# Substitutions in a nanobody against a bacterial DUF6922 protein

The surface covered by this nanobody was largely helical, with leucine, isoleucine and aromatic side chains lying among charged ones. It belonged to a bacterial DUF6922 domain-containing protein. Every structure and binding effect described here was predicted by computation, not measured.

Target sequence: MQSNLPKNLNKYFWDTNISNLSLEKNSTYIIERLLELGDLNELEWLNKNYSKEQISKILQSSRRISPKTGNFFSIYYGIPKESLVCMKKHSI

Starting nanobody: EVQLVESGGGLVQAGGSLRLSCAASGSISSNNIMGWYRQAPGKQRVVVASITSSGSTFYSNSVKGRFTISRDNAKNTVYLQMNSLKPEDTAVYYCWLFTSEKDVYWGQGTQVTVSS

Predicted structure:
């Protein structure tokens, strides 16, 4: 039986029932929330459960990630800042 | 404030090895990420490798299998063992440190030159 999210992540998902989240079906929502709100332990969890490619696509397309979060993870994952939507809204 | 000091750069022939070190000082939480970027002449900085305080590593495809990143948490020091060096590895190598507050710190850089 596939386990959804560890219960210790519940604090990041205050607007939903965490037991209803699927790692596969809700990946965008989970990745966006943990990138923005999680600490480095949650980053390690993300890297174990999602590929760099999946996370990078979310970083590049999300409108829900702050510029600070975008900058941080563009450096961490080695993605050009210019390719992130959250960075493009601001003039270079 | 965090300060990063790189060392270990130099000139080496292709196929050779170098070991870079980067020591972090200042107010550093135990949960952090350290890593390396490099910048070749006329190019943008690109990722090389990173390592979390728990030991999880990442490598760019261009260095995977040749470079090994490691760290000493007690000294807040990250190391980059560079083997099988190629002229394409010629660059200034920058150490960086990420905090859990999403702050980023950069070192001054150390030159690595690989002659053919």
């Amino acid at each position: 039986m596939q386990s959804n999210l560890p219960k210790n992540l519940n604090k990041y998902f205050w607007d939903t029932n965490i037991s209803n989240l699927s790692l596969e079906k809700n990946s965008t929502y989970i990745i966006e929330r943990l990138l923005e709100l999680g600490d480095l332990n949650e980053l390690e969890w993300l890297n174990k459960n999602y590929s760099k490619e999946q996370i990078s696509k979310i970083l590049q397309s999300s409108r829900r990630i702050s510029p600070k979060t975008g900058n941080f993870f563009s450096i961490y994952y080695g993605i050009p800042k210019e390719s992130l939507v959250c960075m493009k809204k601001h003039s270079i | 404030e965090v300060q990063l000091v790189e060392s270990g750069g130099g000139l080496v022939q292709a196929g050779g090895s170098l070991r870079l070190s980067c020591a972090a000082s200042g107010s550093i939480s135990s949960n952090n990420i350290m890593g390396w970027y490099r910048q070749a002449p006329g190019k943008q900085r690109v990722v090389v490798a990173s390592i979390t305080s728990s030991g999880s590593t990442f490598y760019s495809n261009s260095v995977k299998g040749r470079f090994t990143i490691s760290r000493d948490n007690a000294k807040n020091t990250v190391y980059l063992q560079m083997n099988s060096l190629k002229p394409e590895d010629t660059a200034v190598y920058y150490c960086w440190l990420f905090t859990s507050e999403k702050d980023v710190y950069w070192g001054q850089g150390t030159q690595v030159t690989v002659s053919s």

Residues are numbered sequentially along each chain, without an antibody numbering scheme. Each variant was built on and compared with the incumbent, the best design so far. Substituted residues are always the binder's, and the residues they contact are the target's.

## Variant 1: S100D

S100, in CDR3, rested against the target's L40. With S100D in place, the target was predicted to be engaged about as well as by the incumbent, which was kept. The aspartate touched D39 and L40 and hydrogen-bonded to the L40 backbone, but repulsion from D39 may have cancelled the gain.

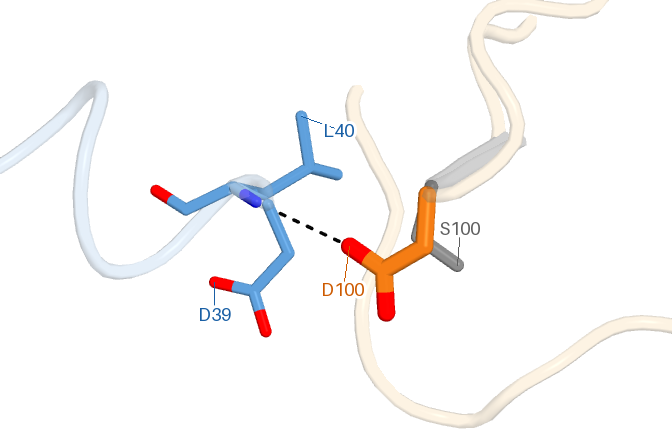
S100D near D39 and L40, with the old side chain gray, the new one orange and target residues blue. Only one of the repeated predictions is pictured each time, with dashes for its possible hydrogen bonds; the description keeps to bonds found in a majority of the models.

## Variant 2: N31Y and V104W

N31 in CDR1 lay against L40, and V104 in CDR3 against I75. In silico, the pair lowered affinity sharply. No reliable binding arrangement emerged, so contacts cannot explain the loss, though either large ring may have lacked room.

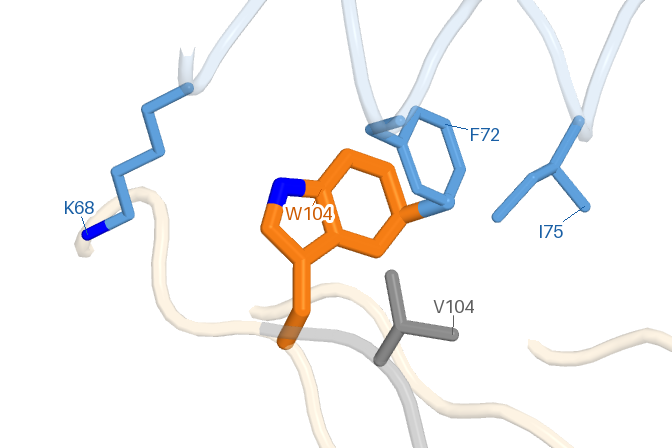
V104W with the target's K68, F72 and I75.

## Variant 3: S54A, F98P and S100Y

S54 in CDR2 hydrogen-bonded to E44. In CDR3, F98 sat against F72, I75 and Y76, and S100 against L40. These substitutions were predicted to render the binder far less potent than the incumbent. The complex could not be modelled with confidence. Alanine removes a hydroxyl and proline constrains the backbone, but no single cause was isolated.

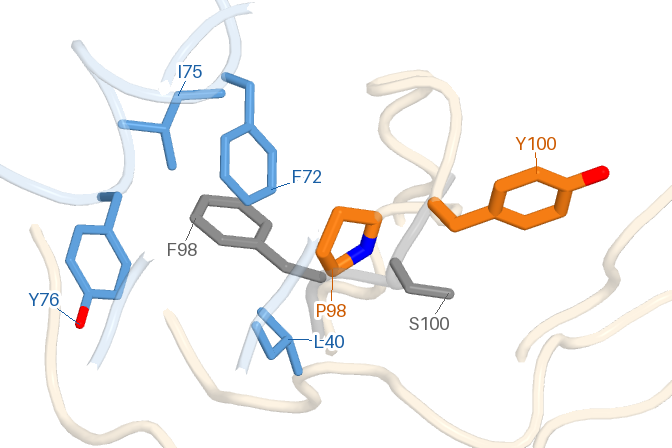
F98P and S100Y with the target's L40, F72, I75 and Y76.

## Variant 4: T52S and S56Y

In CDR2, T52 touched and hydrogen-bonded to E44, which S56 only grazed. With both substitutions in place, modelled engagement improved, and this variant became the incumbent. The binder's S52 kept no steady contact, while Y56 lay across E44, N47 and K48. Covering these side chains with a ring plausibly outweighed the lost hydrogen bond, although neither substitution was tested alone.

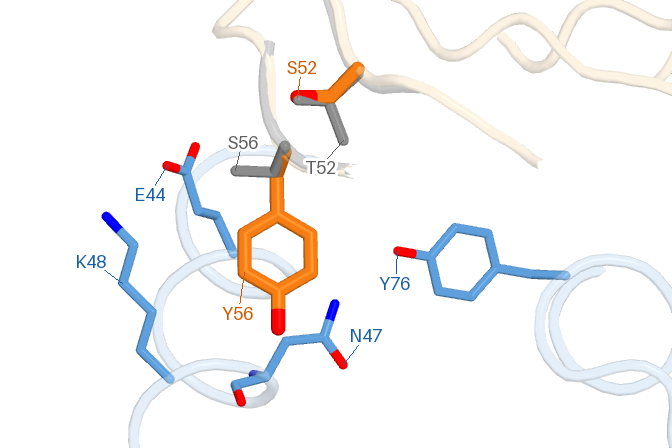
S56Y and T52S with the target's E44, N47, K48 and Y76.

## Variant 5: F98W

F98 occupied the hydrophobic patch formed by F72, I75 and Y76. In silico, F98W alone reduced affinity greatly and left no dependable model of the complex. The larger indole was probably too bulky for this site.

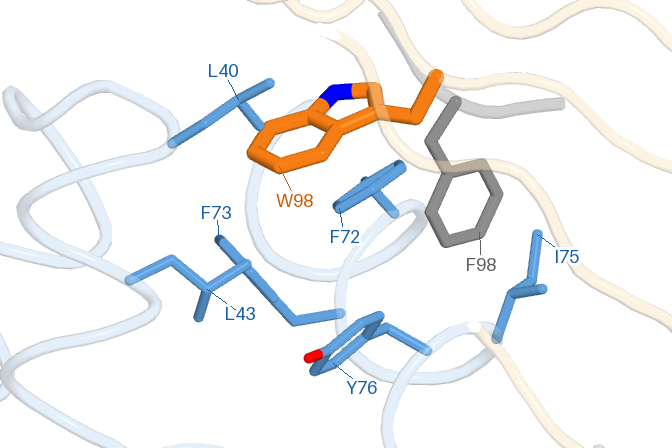
F98W with target residues including L40, F72, I75 and Y76.

## Variant 6: S54K and K102I

S54 hydrogen-bonded to E44. K102, in CDR3, ran past K68, F72 and F73 and hydrogen-bonded to T69 and the backbone of L35 and E36. The pair was predicted to make the binder much less potent. Its placement on the target was uncertain. Isoleucine cannot donate lysine's side-chain hydrogen bonds, which may have mattered, but S54K could also have contributed.

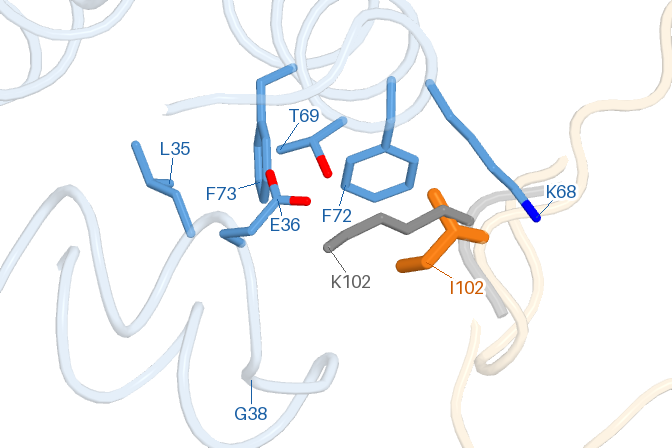
K102I with target residues including L35, E36, T69 and F72.

## Variant 7: F98M

The ring of F98 contacted F72, I75 and Y76. With F98M in place, the target was predicted to be engaged better, giving a new incumbent. Methionine kept the same partners, and the binder's V104 gained contact with F72, although S100 eased away from L40 and K102 lost its hydrogen bond to T69. A slim, flexible chain probably fitted the patch more comfortably than a rigid ring.

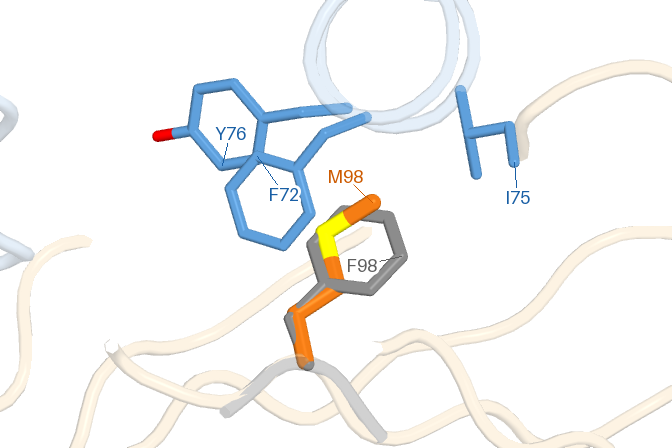
F98M with the target's F72, I75 and Y76.

## Variant 8: N31L and M98Y

N31 now touched L40 and hydrogen-bonded to N41, while M98 lay against F72, I75 and Y76. In silico, the pair weakened affinity severely. L31 kept only the L40 contact. Y98 touched L40 and F72 but left I75 and Y76, and the binder's K102 lost its packing against K68, T69 and F73. Tyrosine may have been too large, with the missing N41 bond a possible further cost.

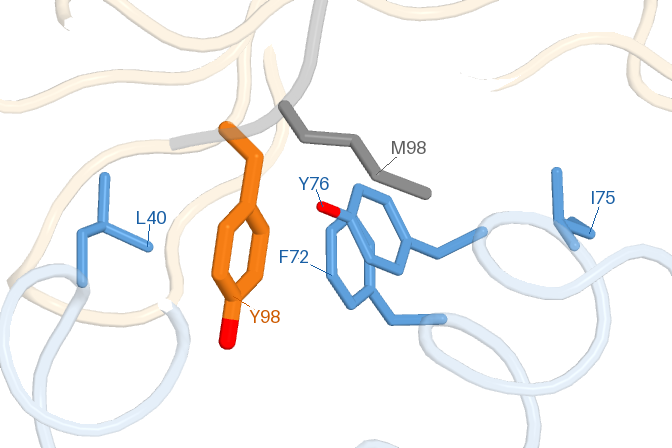
M98Y with the target's L40, F72, I75 and Y76.

## Variant 9: N31F and S54Q

N31 contacted L40 and hydrogen-bonded to N41, and S54 bonded to E44. These substitutions were expected to leave the binder less potent than the incumbent. F31 scarcely reached L40, and Q54 bonded to N41 instead of E44. Although the binder's K102 regained its bond to T69, the original short polar residues apparently suited this polar edge better.

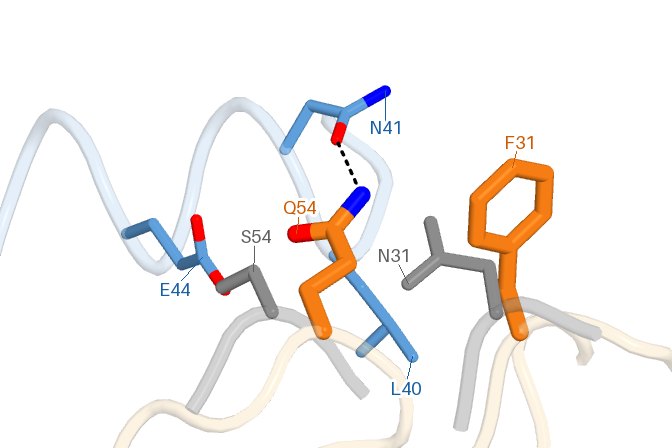
N31F and S54Q with the target's L40, N41 and E44.

## Variant 10: T99E, E101M and V104E

In CDR3, T99 brushed L40 and F72, the E101 backbone hydrogen-bonded to K68, and V104 touched F72 and I75. With all three substitutions in place, predicted engagement fell. E99 remained peripheral, M101 had no steady contact and E104 retained only I75. The binder's D103 also lost its salt bridge to K68. New acids beside hydrophobic residues, or the loosened hold on K68, could be responsible.

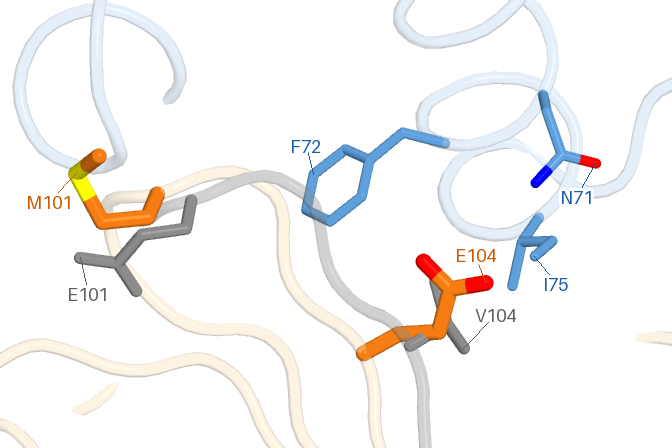
V104E and E101M with the target's N71, F72 and I75.

## Variant 11: I33L and K102L

I33 in CDR1 touched L40 and Y76. K102 reached past K68, T69, F72 and F73 to bond with the L35 and E36 backbone. In silico, affinity dropped steeply. L33 shifted to L43, F72 and Y76, while L102 touched only K68 and F72. The binder's S54 lost its E44 bond, though Y56 and F58 gained contacts. Losing the lysine's backbone bonds was a likely cost, inseparable here from I33L.

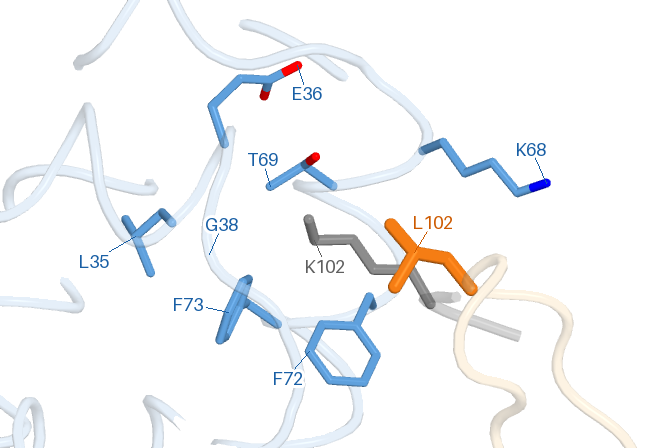
K102L with target residues including L35, E36, K68 and F72.

## Variant 12: Y56F, S100N and V104T

Y56 covered E44, N47 and K48, S100 skimmed D39 and L40, and V104 touched F72 and I75. Together, the substitutions were predicted to render the binder more potent, and the variant became the incumbent.

F56 kept the same partners, suggesting that the hydroxyl was dispensable. N100 settled against D39 and L40 and hydrogen-bonded to the L40 backbone, as aspartate had, but without the like charge. That may have offset T104's fainter contacts and the loss of the salt bridge from the binder's D103 to K68, though no substitution can be credited alone.

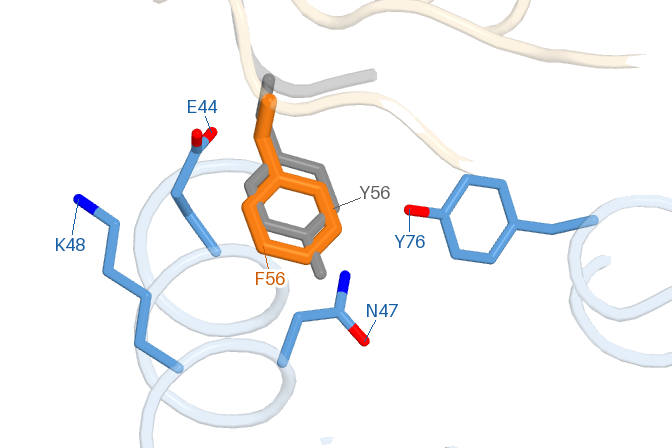
Y56F with the target's E44, N47, K48 and Y76.

## Variant 13: D103E and T104R

D103 lightly touched K68 and F72, as T104 did F72 and I75. With this pair in place, modelled engagement was far poorer than the incumbent's. E103 only grazed F72, R104 lay against F72 and I75, and the binder's F58 lost contact with the target's K52. The contacts do not readily explain so large a drop, though arginine's charge may have suited the hydrophobic patch poorly.

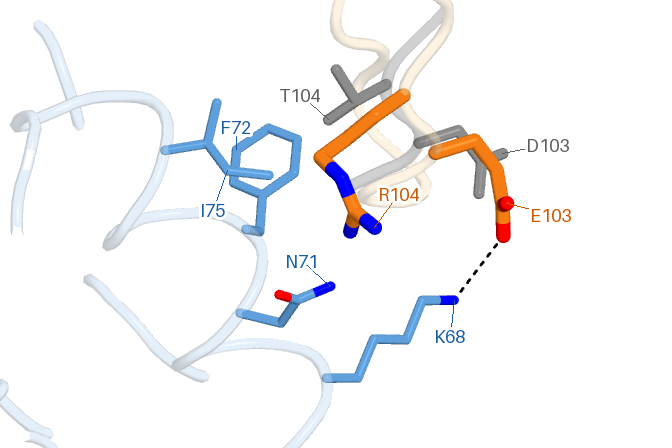
T104R and D103E with the target's K68, N71, F72 and I75.

## Variant 14: I33V and S50W

I33 rested on L40 and Y76, and S50 in CDR2 just reached Y76. In silico, the pair lowered affinity greatly. V33 kept both partners, and W50 pressed against Y76 and hydrogen-bonded to its backbone, but the binder's F56 lost K48. The indole may have wedged neighbouring residues out of position.

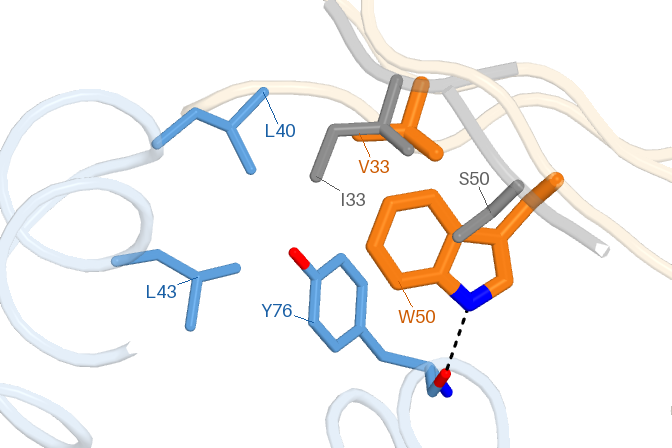
I33V and S50W with the target's L40, L43 and Y76.

## Variant 15: N31G and N100D

N31 hydrogen-bonded to N41, while N100 touched D39 and L40 and bonded to the L40 backbone. The substitutions were predicted to make the binder less potent. G31 merely brushed L40, and D100 retained only its packing on L40. Both hydrogen bonds were gone and an acid again lay near D39, any of which could have contributed.

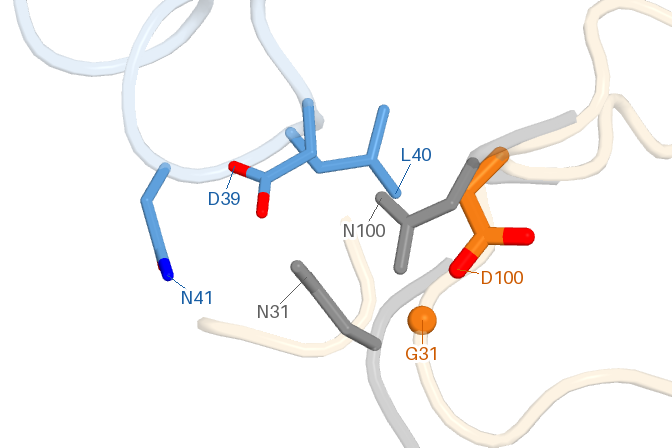
N100D and N31G with the target's D39, L40 and N41.

## Variant 16: S50Y

S50 made only glancing contact with Y76. With S50Y alone in place, the target was predicted to be engaged far less well. Tyrosine packed against Y76, but the binder's V47 lost G78 and F56 again lost K48. This echo of S50W suggests that a large ring here displaces more useful contacts than it adds.

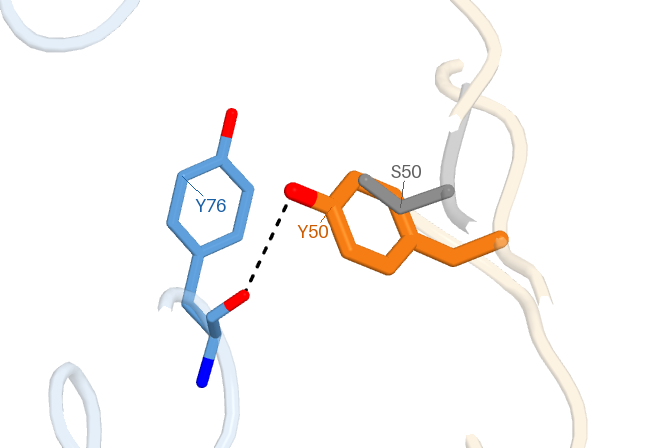
S50Y with the target's Y76.

## Variant 17: M98W

M98 nestled against F72, I75 and Y76. In silico, M98W cut affinity sharply. Tryptophan moved to L40, L43, F72 and F73, abandoning I75 and Y76, and the binder's N31 and V47 lost their holds on N41 and G78, respectively. As with F98W, excess bulk was the likely cause.

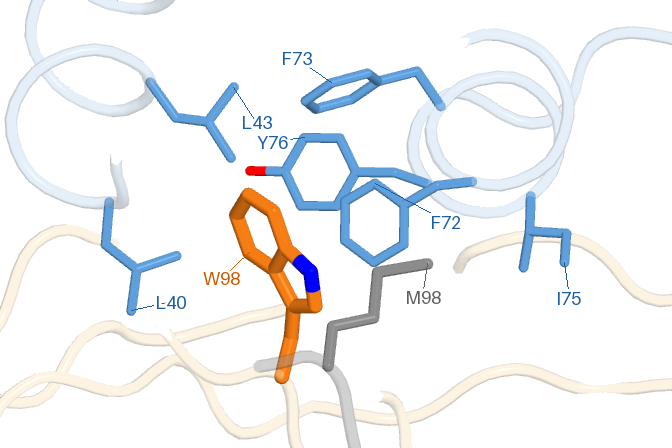
M98W with the target's L40, L43, F72, F73, I75 and Y76.

## Variant 18: S52K and K102R

The binder's S52 grazed E44, while K102 touched T69, F72 and F73 and bonded to the L35 and E36 backbone. The pair was predicted to render the binder far less potent. The new lysine formed a salt bridge with E44 and a hydrogen bond with N41. R102 bonded to the backbone of L35 and G38, leaving E36 and T69. Arginine's broad tip may have fitted poorly, or the lysine may have crowded position 52.

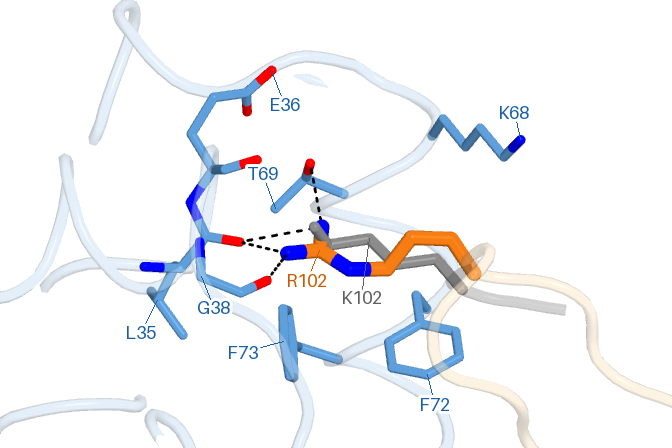
K102R with target residues including L35, E36, G38 and T69.

## Variant 19: S50H, S54Y and K102Q

S50 brushed Y76, S54 bonded to E44, and K102 to the L35 and E36 backbone. With these substitutions in place, predicted engagement was much worse, and the nanobody sat differently on the target. H50 touched I75, Y54 lay against E44 and N47, and Q102 bonded to N71 and the K68 backbone. Added bulk and lost hydrogen bonds may together have undone the original arrangement.

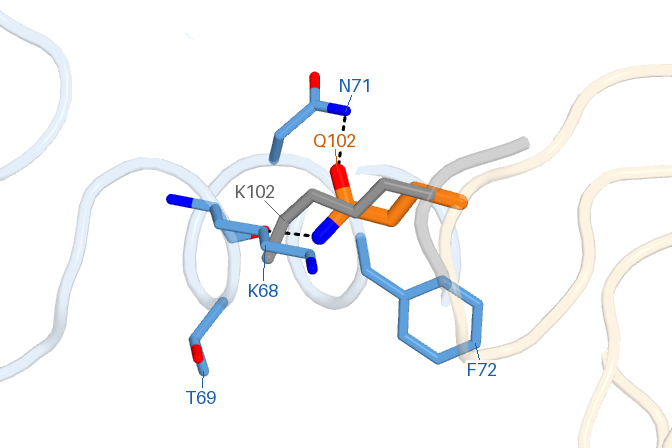
K102Q with the target's K68, T69, N71 and F72, with the old binder superimposed on the new pose.

## The final design

Variant 12 was the best overall, carrying T52S, S56F, F98M, S100N and V104T relative to the start. It was predicted to bind far better than the starting nanobody, with a confidently modelled interface.

Final sequence: EVQLVESGGGLVQAGGSLRLSCAASGSISSNNIMGWYRQAPGKQRVVVASISSSGFTFYSNSVKGRFTISRDNAKNTVYLQMNSLKPEDTAVYYCWLMTNEKDTYWGQGTQVTVSS

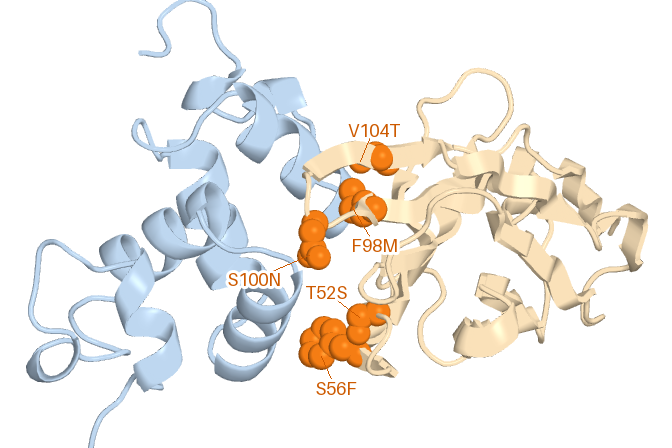
The final complex, with the target pale blue, the binder pale orange and side chains that differ from the start shown as orange spheres.

## What this target wants from a binder

The predictions favored hydrophobic cover of moderate size over the target's L40, F72, I75 and Y76. The binder's M98 and I33 supplied it, while framework residues Y37 and W106 held I75 and V47 met G78. Aromatic rings suited binder positions 56, over the target's E44, N47 and K48, and 58, over its K52, Y76 and Y77.

Around this core, the models favored short, neutral hydrogen-bonding residues: the binder's N31 for N41, S54 for E44 and N100 for the L40 backbone. They also favored keeping lysine at 102, reaching the L35 and E36 backbone. Every variant replacing it fared far worse, although each carried other substitutions too.

The clearest things to avoid were large rings at binder position 50 and tryptophan at 98. Less certainly, the predictions disfavored large or charged residues at 104, and an acid at 100 brought no benefit beside the target's D39.